# Mutating an antibody Fv against a Thalassolituus glutaredoxin family protein

Target, a glutaredoxin family protein from Thalassolituus: MQRILILLIAAGAAYYVLNPSSSGTTPSAASGRVYIEPGAYRNVQVELYATDWCPYCKQARAFMDKEGISYIEYNVEQDVAALQRQKALLGEKYNPSKANVPFFVANGHTKKGYSEARFIKFLQIAAAAPK

Starting Fv, numbered sequentially along each chain: VH: EVHLVESGGALVKPGGSLKLSCAASGFTFSDYFMSWVRQTPDKRLEWVATITDYRGSTYYPDSVKGQFTISRDNAKNTLYLQMSSLKSEDTAMYYCSIMDFGKGMYWGQGTSVTVSS VL: DVLMTQTPLSLPVSLGDQASISCKSSQSVDYGDGSSLFEWYLQKPGQSPKLLVYKVSNRASGVPDRFSGSGSGTDFTLKISRVEAEDLGTYYCFQWYRGRLAFGGGTKLEIK

Predicted starting complex, target first:
């Protein structure tokens, strides 16, 4: 019944490359835990919706730069299309009376707000369970 | 050590112009948000301008509506405030500050601007 | 814009007294996972303002533990458990809001 092996190795990317017997079958993240290398969240590509005044946007940029995380930034004060996408993705969670930045999109997952611990968790989920 | 020195304060007549400078050292200048804050004779603190880090976006209260311009020269580690159409209510001590989010602001000693006939 | 209402405007004390200063903001601002960029400053005569407390309750380096900040939402308090002569001066609350700086009107802590 359990045909999916969860391998606990330090190089998760190496597992997918070096295990051709699992080619053609991609384990569902919803059906079990998929091992990823502890630093694999550093390979997630991030969309950052931000402003230039935003203090936690600055902290997020600094963290991503330090960790070598690739990101594309949209300034929602200067890019009307980016602002509309942010509103659509947030839906009823968009609050014009509060800061709606930073806002992150990665592998179909979204996050509003920043703390380092919660952002690492967000990136780990995005890496393990792409939508 | 953070070190901020404001200069350029003077006595000017109404309608005049003045450019303030803030020489900065002890930190990577282009990485920090900087602001001008003034203290009026009644000791109230009033924000007058902010410029972001190397991204260079600027913000102003409505009260200085096109009257003041903040700028920075990252090569010279210097912040500026260009003031025009000065009025008596612009009389204040002008401080520059750096913003270190999560650790507060650091302030210079200020430079005095007096607008009087 | 954020209006910061600071009370009292003048606070006469005897040395050794407890002192309490209130600051109320017109808006509550969340810049992430519940953090507020709310600060307290002390200005002594002839000096620029100096940081006492940042992020609501964190004392700046060199600030004695008789200073404590607290609060959430729109209501913030600075307490001094035992006033000393070096604590005299004017206290300001401060909040960052979308590229704007907002200051309270000040509280002058002075000897009776």
């Amino acid at each position: 019944m359990q045909r999916i092996l969860i391998l606990l190795i330090a190089a998760g990317a190496a597992y997918y490359v070096l295990n051709p017997s699992s080619s053609g079958t991609t384990p569902s993240a919803a059906s079990g835990r998929v091992y990823i290398e502890p630093g694999a969240y550093r390979n997630v590509q991030v969309e950052l919706y931000a402003t230039d005044w935003c203090p936690y946007c600055k902290q997020a940029r600094a963290f991503m730069d330090k960790e070598g995380i690739s990101y594309i930034e949209y300034n929602v004060e200067q890019d009307v299309a980016a602002l509309q996408r942010q509103k659509a993705l947030l839906g009823e969670k968009y609050n014009p009376s509060k800061a709606n930045v930073p806002f992150f999109v990665a592998n179909g997952h979204t996050k509003k707000g920043y703390s380092e611990a919660r952002f690492i968790k967000f990136l780990q989920i995005a890496a393990a369970a792409p939508k | 050590e953070v070190h901020l020195v404001e200069s350029g304060g003077a006595l000017v007549k109404p309608g005049g112009s003045l450019k303030l400078s803030c020489a900065a050292s002890g930190f990577t200048f282009s990485d920090y948000f900087m602001s001008w804050v003034r203290q009026t004779p009644d000791k109230r603190l009033e924000w007058v301008a902010t410029i972001t880090d190397y991204r260079g976006s600027t913000y102003y209260p409505d009260s200085v509506k096109g009257q003041f311009t903040i700028s920075r020269d990252n090569a010279k580690n210097t912040l500026y405030l260009q003031m025009s159409s000065l009025k008596s209510e612009d009389t204040a001590m002008y401080y520059c500050s750096i913003m270190d989010f999560g650790k507060g602001m650091y302030w210079g000693q200020g430079t005095s601007v007096t607008v009087s006939s | 814009d954020v209006l910061m209402t600071q009370t009292p405007l003048s606070l006469p004390v005897s040395l050794g007294d407890q002192a309490s200063i209130s600051c109320k903001s017109s808006q509550s601002v969340d810049y992430g996972d519940g953090s507020s960029l709310f600060e307290w400053y002390l200005q002594k005569p002839g000096q620029s303002p100096k940081l006492l407390v940042y992020k609501v309750s964190n004392r700046a380096s060199g600030v004695p533990d008789r200073f404590s900040g607290s609060g959430s939402g729109t209501d913030f308090t600075l307490k001094i458990s035992r006033v000393e002569a070096e604590d005299l001066g004017t206290y300001y609350c401060f909040q960052w809001y979308r590229g704007r700086l907002a200051f309270g009107g000040g509280t002058k802590l002075e000897i009776k």

The structures and binding effects described here, however plausible, are computed rather than measured.

## Heavy-chain T to L at position 52 and R to I at position 55

These CDR-H2 mutations are predicted to weaken binding greatly relative to the starting Fv, our template. Heavy-chain T52 and R55 both rest against target D52, and R55 forms a salt bridge with target E73. The mutant cannot be placed reliably, but hydrocarbon side chains probably suit this charged patch poorly.

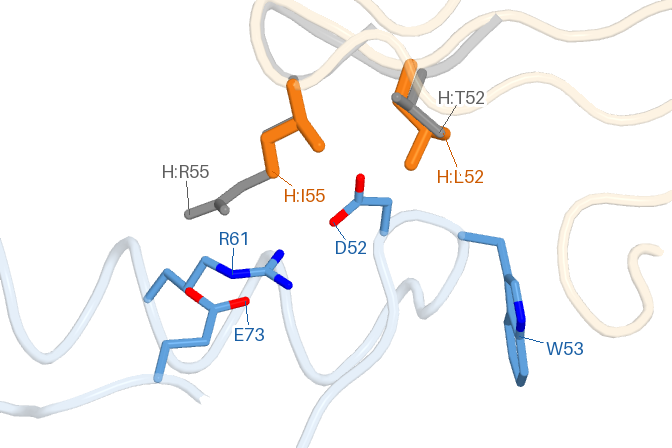
Heavy-chain L52 and I55 are overlaid on the template pose near target D52 and E73, with old side chains gray, new ones orange and target residues blue. Dashes in these pictures mark polar contacts in a single prediction; the text follows the consensus of the predictions, so the two can differ.

## Heavy-chain T to R at position 52 and light-chain R to K at position 98

In this mutant, predicted binding is far weaker, and the pose is uncertain. Light-chain R98 in CDR-L3 hydrogen-bonds to the backbone of target P96 and K98, which lysine may be unable to bridge. Arginine replacing heavy-chain T52 could also crowd target D52, despite their opposite charges.

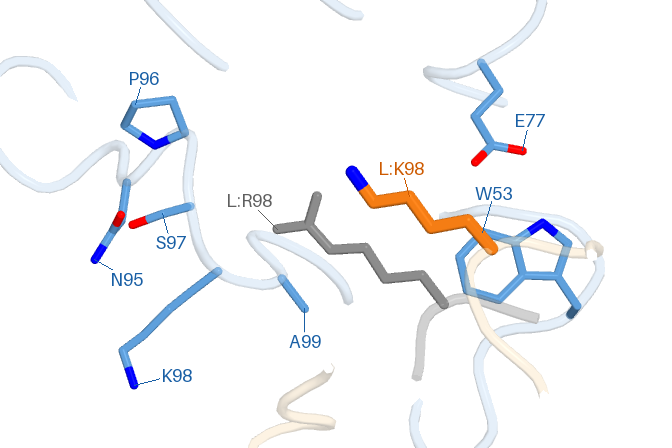
Light-chain R to K at position 98 appears with target W53, P96 and K98.

## Heavy-chain F to P at position 33 and F to I at position 101

Against the template, this mutant's computed binding is much worse. Heavy-chain F33 in CDR-H1 meets target W53, while F101 in CDR-H3 covers target P55. No dependable pose emerges, so lost packing and a proline-distorted loop are only possible explanations.

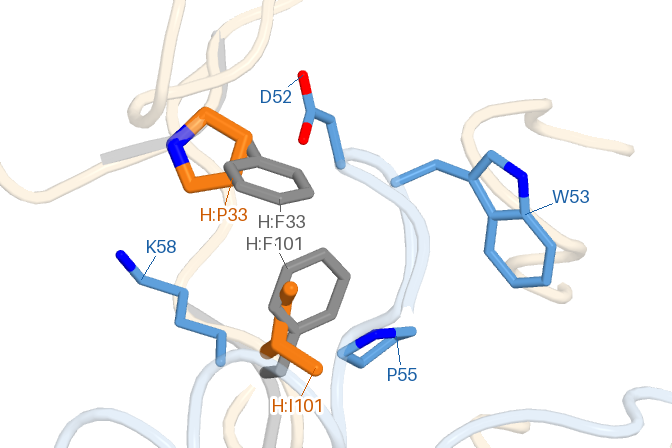
Heavy-chain P33 and I101 are overlaid on the template pose near target W53 and P55.

## Heavy-chain Y to F at position 59 and light-chain L to F at position 37

This mutant is expected to engage the target about as strongly as the template, which is retained. Heavy-chain F59 still touches target W53 but lacks the hydroxyl that bonded to E77. Light-chain F37 keeps target P55 and adds Y56, while light-chain D33 loses its salt bridge to target K111. Gains and losses may cancel.

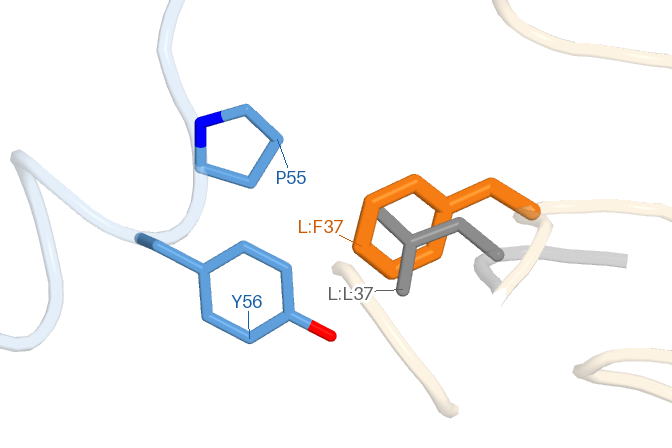
Light-chain L to F at position 37 appears with target P55 and Y56.

## Heavy-chain S to N at position 57 and light-chain D to S at position 33

These CDR-H2 and CDR-L1 mutations sharply weaken predicted binding and leave the pose unresolved. Heavy-chain S57 hydrogen-bonds to target D52, a fit that longer asparagine may disturb. Light-chain D33 forms salt bridges with target K111 and R118, which neutral serine cannot reproduce.

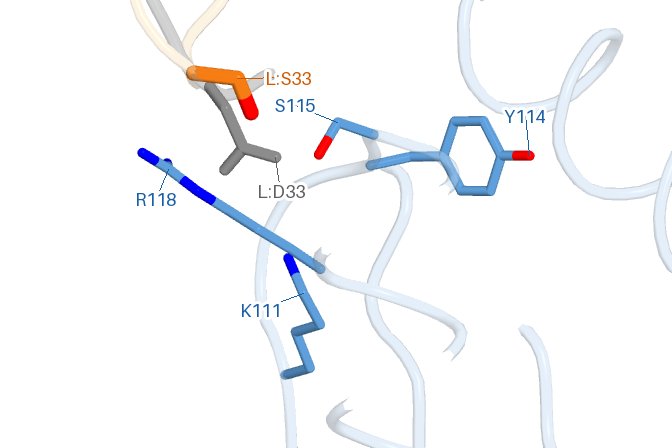
Light-chain S33 is overlaid on the template pose near target K111, S115 and R118.

## Heavy-chain D to Q at position 31 and S to K at position 57

Here, modelled binding is weaker than in the template. Heavy-chain Q31 preserves a backbone hydrogen bond to target K58. Heavy-chain K57 touches target D52 without serine's hydrogen bond, and a new salt bridge from heavy-chain R55 to that aspartate apparently fails to compensate.

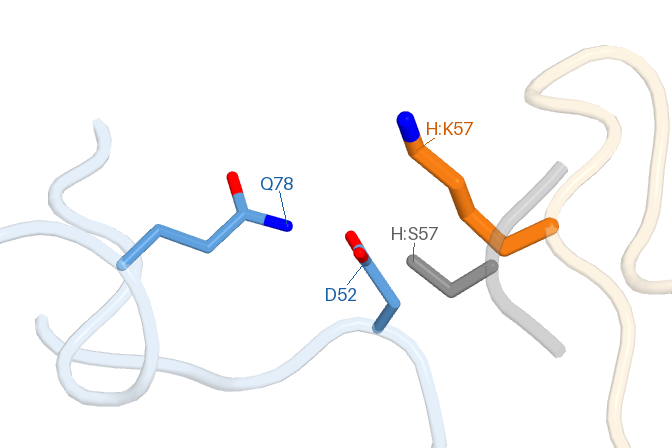
Heavy-chain S to K at position 57 appears with target D52 and Q78.

## Heavy-chain F to I at position 33 and light-chain W to F at position 96

This mutant's computed binding is judged better, and it becomes the template. Heavy-chain I33 retains target W53, while light-chain F96 in CDR-L3 trades target P55 for W53. The smaller pair may accommodate that tryptophan better, though neither mutation is tested alone.

Nearby, heavy-chain Y54 gains packing against target D52 and R61 and a hydrogen bond to E73. Heavy-chain R55 gives up target E73 but escapes the like charge of R61.

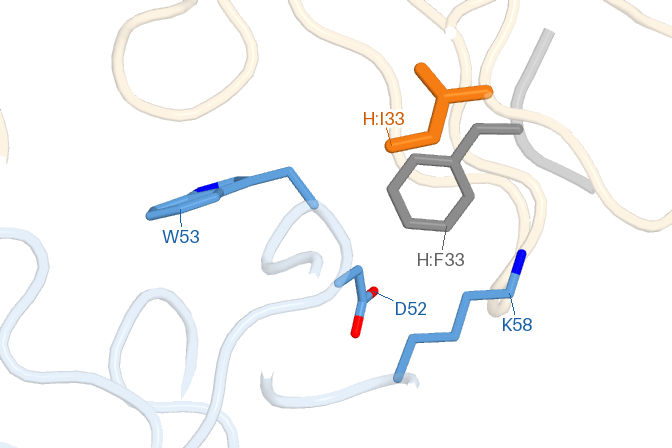
Heavy-chain F to I at position 33 appears with target D52, W53 and K58.

## Heavy-chain I to L at position 33 and Y to W at position 54

This mutant is predicted to engage the target less strongly than the new template. Heavy-chain L33 keeps target W53, but heavy-chain W54 loses tyrosine's contacts, perhaps because it is bulkier and has no hydroxyl. Heavy-chain R55 returns beside target R61, and heavy-chain D53 loses its salt bridge to target K58.

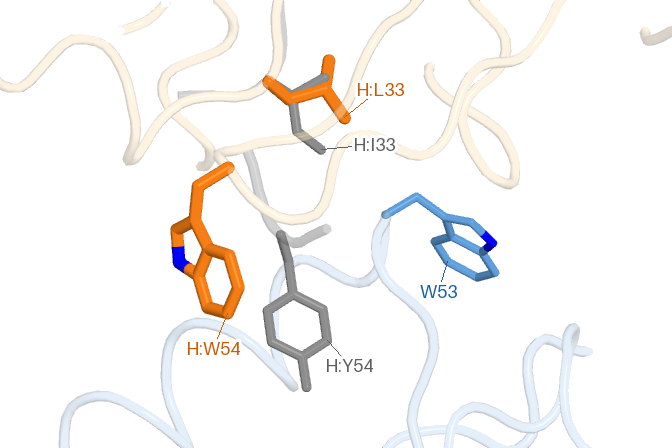
Heavy-chain L33 and W54 appear with target W53, the old binder overlaid on the new pose.

## Heavy-chain F to L at position 101 and light-chain D to A at position 30

These CDR-H3 and CDR-L1 mutations greatly weaken modelled binding, leaving no trustworthy pose. Leucine may cover target P55 less well than heavy-chain F101, and alanine cannot keep the salt bridge from light-chain D30 to target K98.

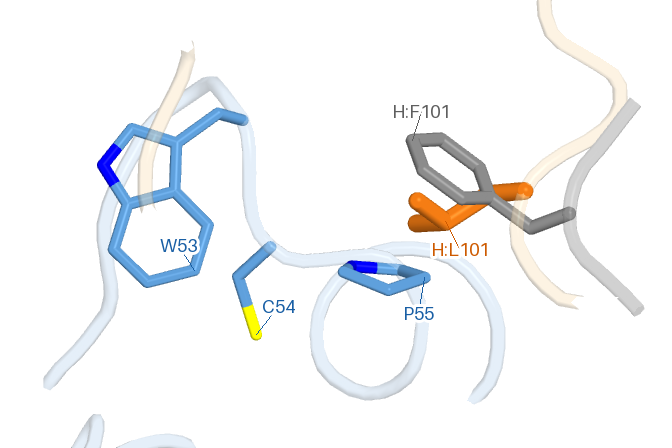
Heavy-chain L101 is overlaid on the template pose near target W53 and P55.

## Heavy-chain Y to M at position 59 and light-chain D to N at position 30

In this mutant, expected binding is far weaker and the geometry unclear. Methionine lacks the ring and hydroxyl that heavy-chain Y59 presents to target W53 and E77. Asparagine resembles light-chain D30 in shape but lacks its charge, probably loosening the hold on target K98.

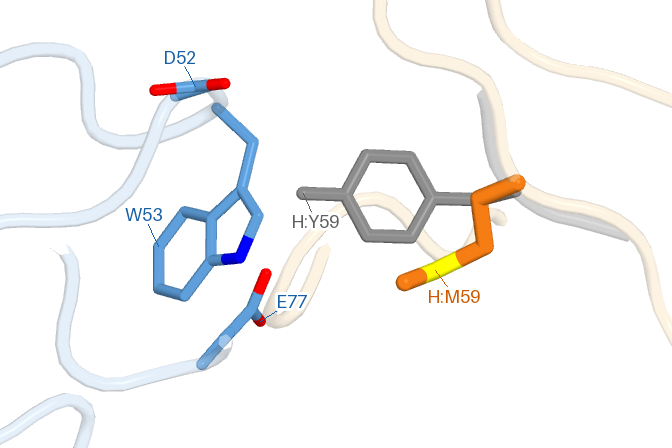
Heavy-chain M59 is overlaid on the template pose near target W53 and E77.

## Heavy-chain T to N at position 52 and light-chain R to W at position 98

Compared with the template, predicted binding is much worse, with no reliable placement. Heavy-chain T52 and light-chain R98 both touch target W53. The replacements may disrupt that packing, along with arginine's hydrogen bonds to the target backbone.

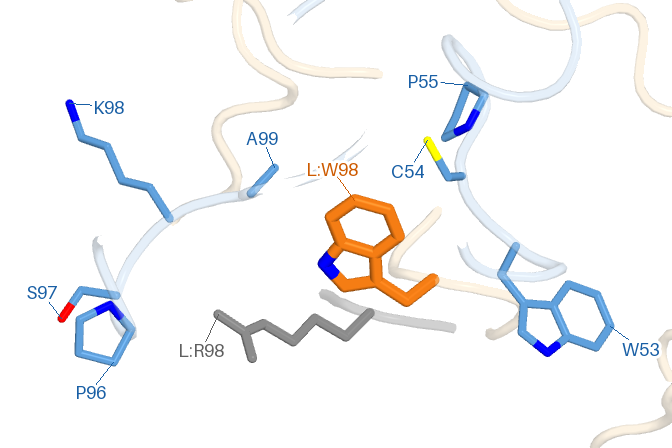
Light-chain R to W at position 98 appears with target W53, P96 and K98.

## Heavy-chain R to K at position 55 and S to N at position 57

This mutant is expected to engage the target far less strongly, and its pose is doubtful. Heavy-chain R55 now forms a salt bridge with target D52 and a hydrogen bond to Q78, while heavy-chain S57 also bonds to that aspartate. Charge and polarity are conserved, suggesting that shape matters here.

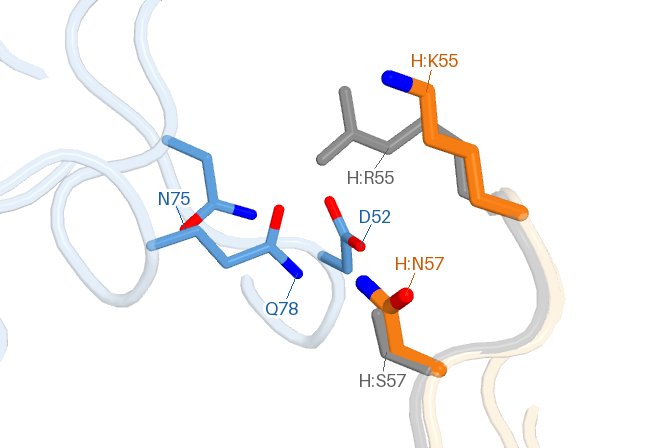
Heavy-chain K55 and N57 are overlaid on the template pose near target D52 and Q78.

## Heavy-chain G to D at position 102 and light-chain Y to L at position 31

These CDR-H3 and CDR-L1 mutations strengthen predicted binding, and both enter the template. Light-chain Y31 touches target W53, P55, Y56 and A99, whereas leucine keeps only Y56. Heavy-chain position 102 makes no persistent contact before or after. Heavy-chain S57 gains a hydrogen bond to target Q78, but the contacts do not clearly explain the improvement.

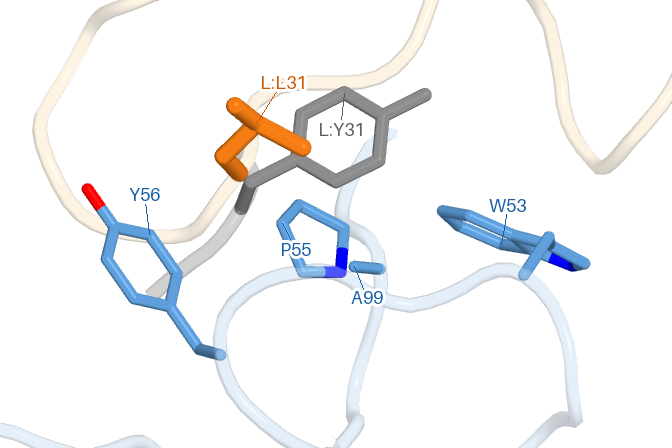
Light-chain Y to L at position 31 appears with target W53, P55, Y56 and A99.

## Heavy-chain S to Y at position 57 and light-chain R to W at position 98

Here, modelled binding is far weaker than in the updated template. Heavy-chain Y57 lies against target D52 and Q78 without serine's hydrogen bonds. Light-chain W98 touches target T51, W53, E77 and A99 but loses the backbone bonds to P96 and K98. Added packing seems a poor substitute for these polar links.

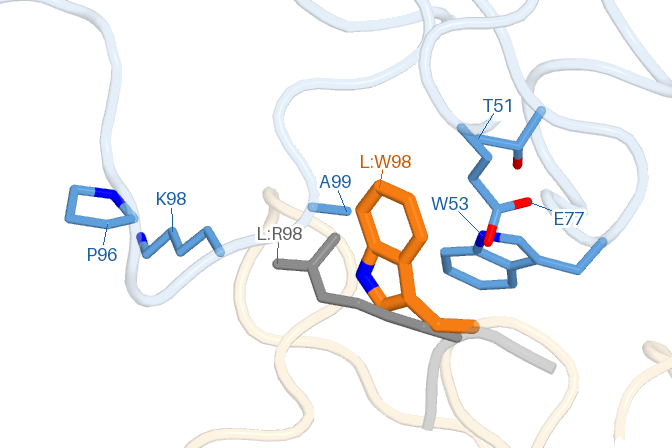
Light-chain R to W at position 98 appears with target T51, W53, E77 and A99.

## Heavy-chain T to H at position 52 and Y to S at position 54

This mutant's computed binding is judged much worse, and its pose is unsettled. Histidine may crowd target D52 and W53, where heavy-chain T52 sits. Serine is probably too short to reach target R61 and E73 as heavy-chain Y54 does.

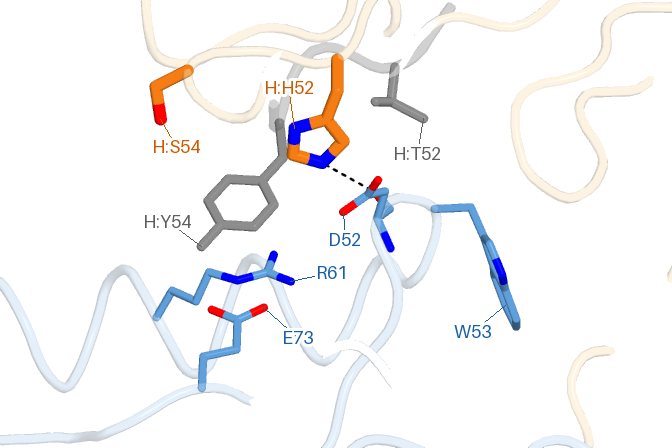
The new heavy-chain H52 and S54 appear with target D52, W53, R61 and E73.

## Light-chain D to Y at position 30 and F to H at position 96

This mutant is predicted to engage the target far less strongly. Light-chain Y30 still touches target K98 but loses the salt bridge, along with a backbone hydrogen bond to target S97. Light-chain H96 retains target W53, though its more polar ring may suit it less.

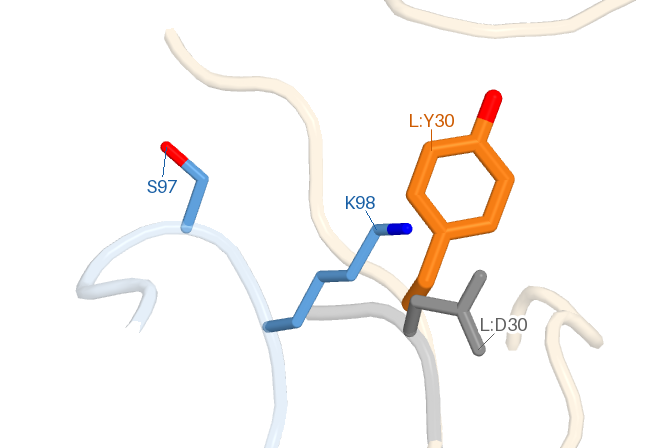
Light-chain D to Y at position 30 appears with target S97 and K98.

## The resulting design

The best design carries heavy-chain F to I at position 33 and G to D at position 102, with light-chain Y to L at position 31 and W to F at position 96. Its predicted binding is far better than the starting Fv's, and its interface is modelled with moderate confidence.

Final sequence: VH: EVHLVESGGALVKPGGSLKLSCAASGFTFSDYIMSWVRQTPDKRLEWVATITDYRGSTYYPDSVKGQFTISRDNAKNTLYLQMSSLKSEDTAMYYCSIMDFDKGMYWGQGTSVTVSS VL: DVLMTQTPLSLPVSLGDQASISCKSSQSVDLGDGSSLFEWYLQKPGQSPKLLVYKVSNRASGVPDRFSGSGSGTDFTLKISRVEAEDLGTYYCFQFYRGRLAFGGGTKLEIK

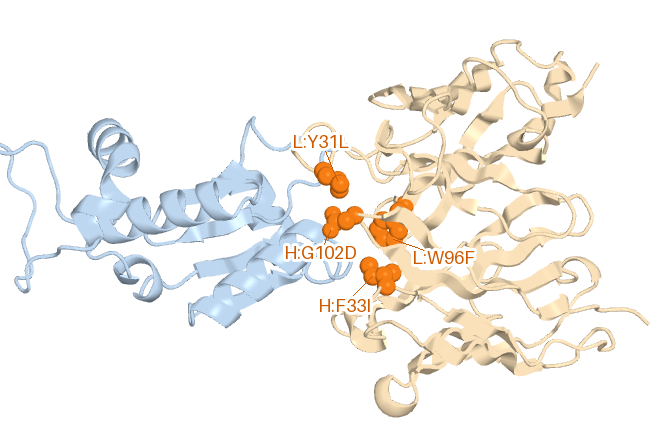
The final complex shows the target in pale blue, the binder in pale orange and mutated side chains as orange spheres.

## What this target wants from a binder

The predictions favor hydrophobic partners for target W53, P55 and Y56: heavy-chain I33 and F101, and light-chain L31 and F96. Around target D52, they favor small hydroxyl-bearing residues, heavy-chain T52 and S57. Heavy-chain Y54 and Y59 supply hydrogen bonds to target E73 and E77, and acidic heavy-chain D53 pairs with target K58. The target loop from P96 to A99 is best served by acidic light-chain D30 and the hydrogen-bond donors of light-chain R98.

The predictions disfavor enlarging heavy-chain positions 52 and 57, neutralizing light-chain D30, or trading hydrogen bonds for aromatic bulk. Because every mutant pairs two mutations, these preferences for individual positions remain inferences.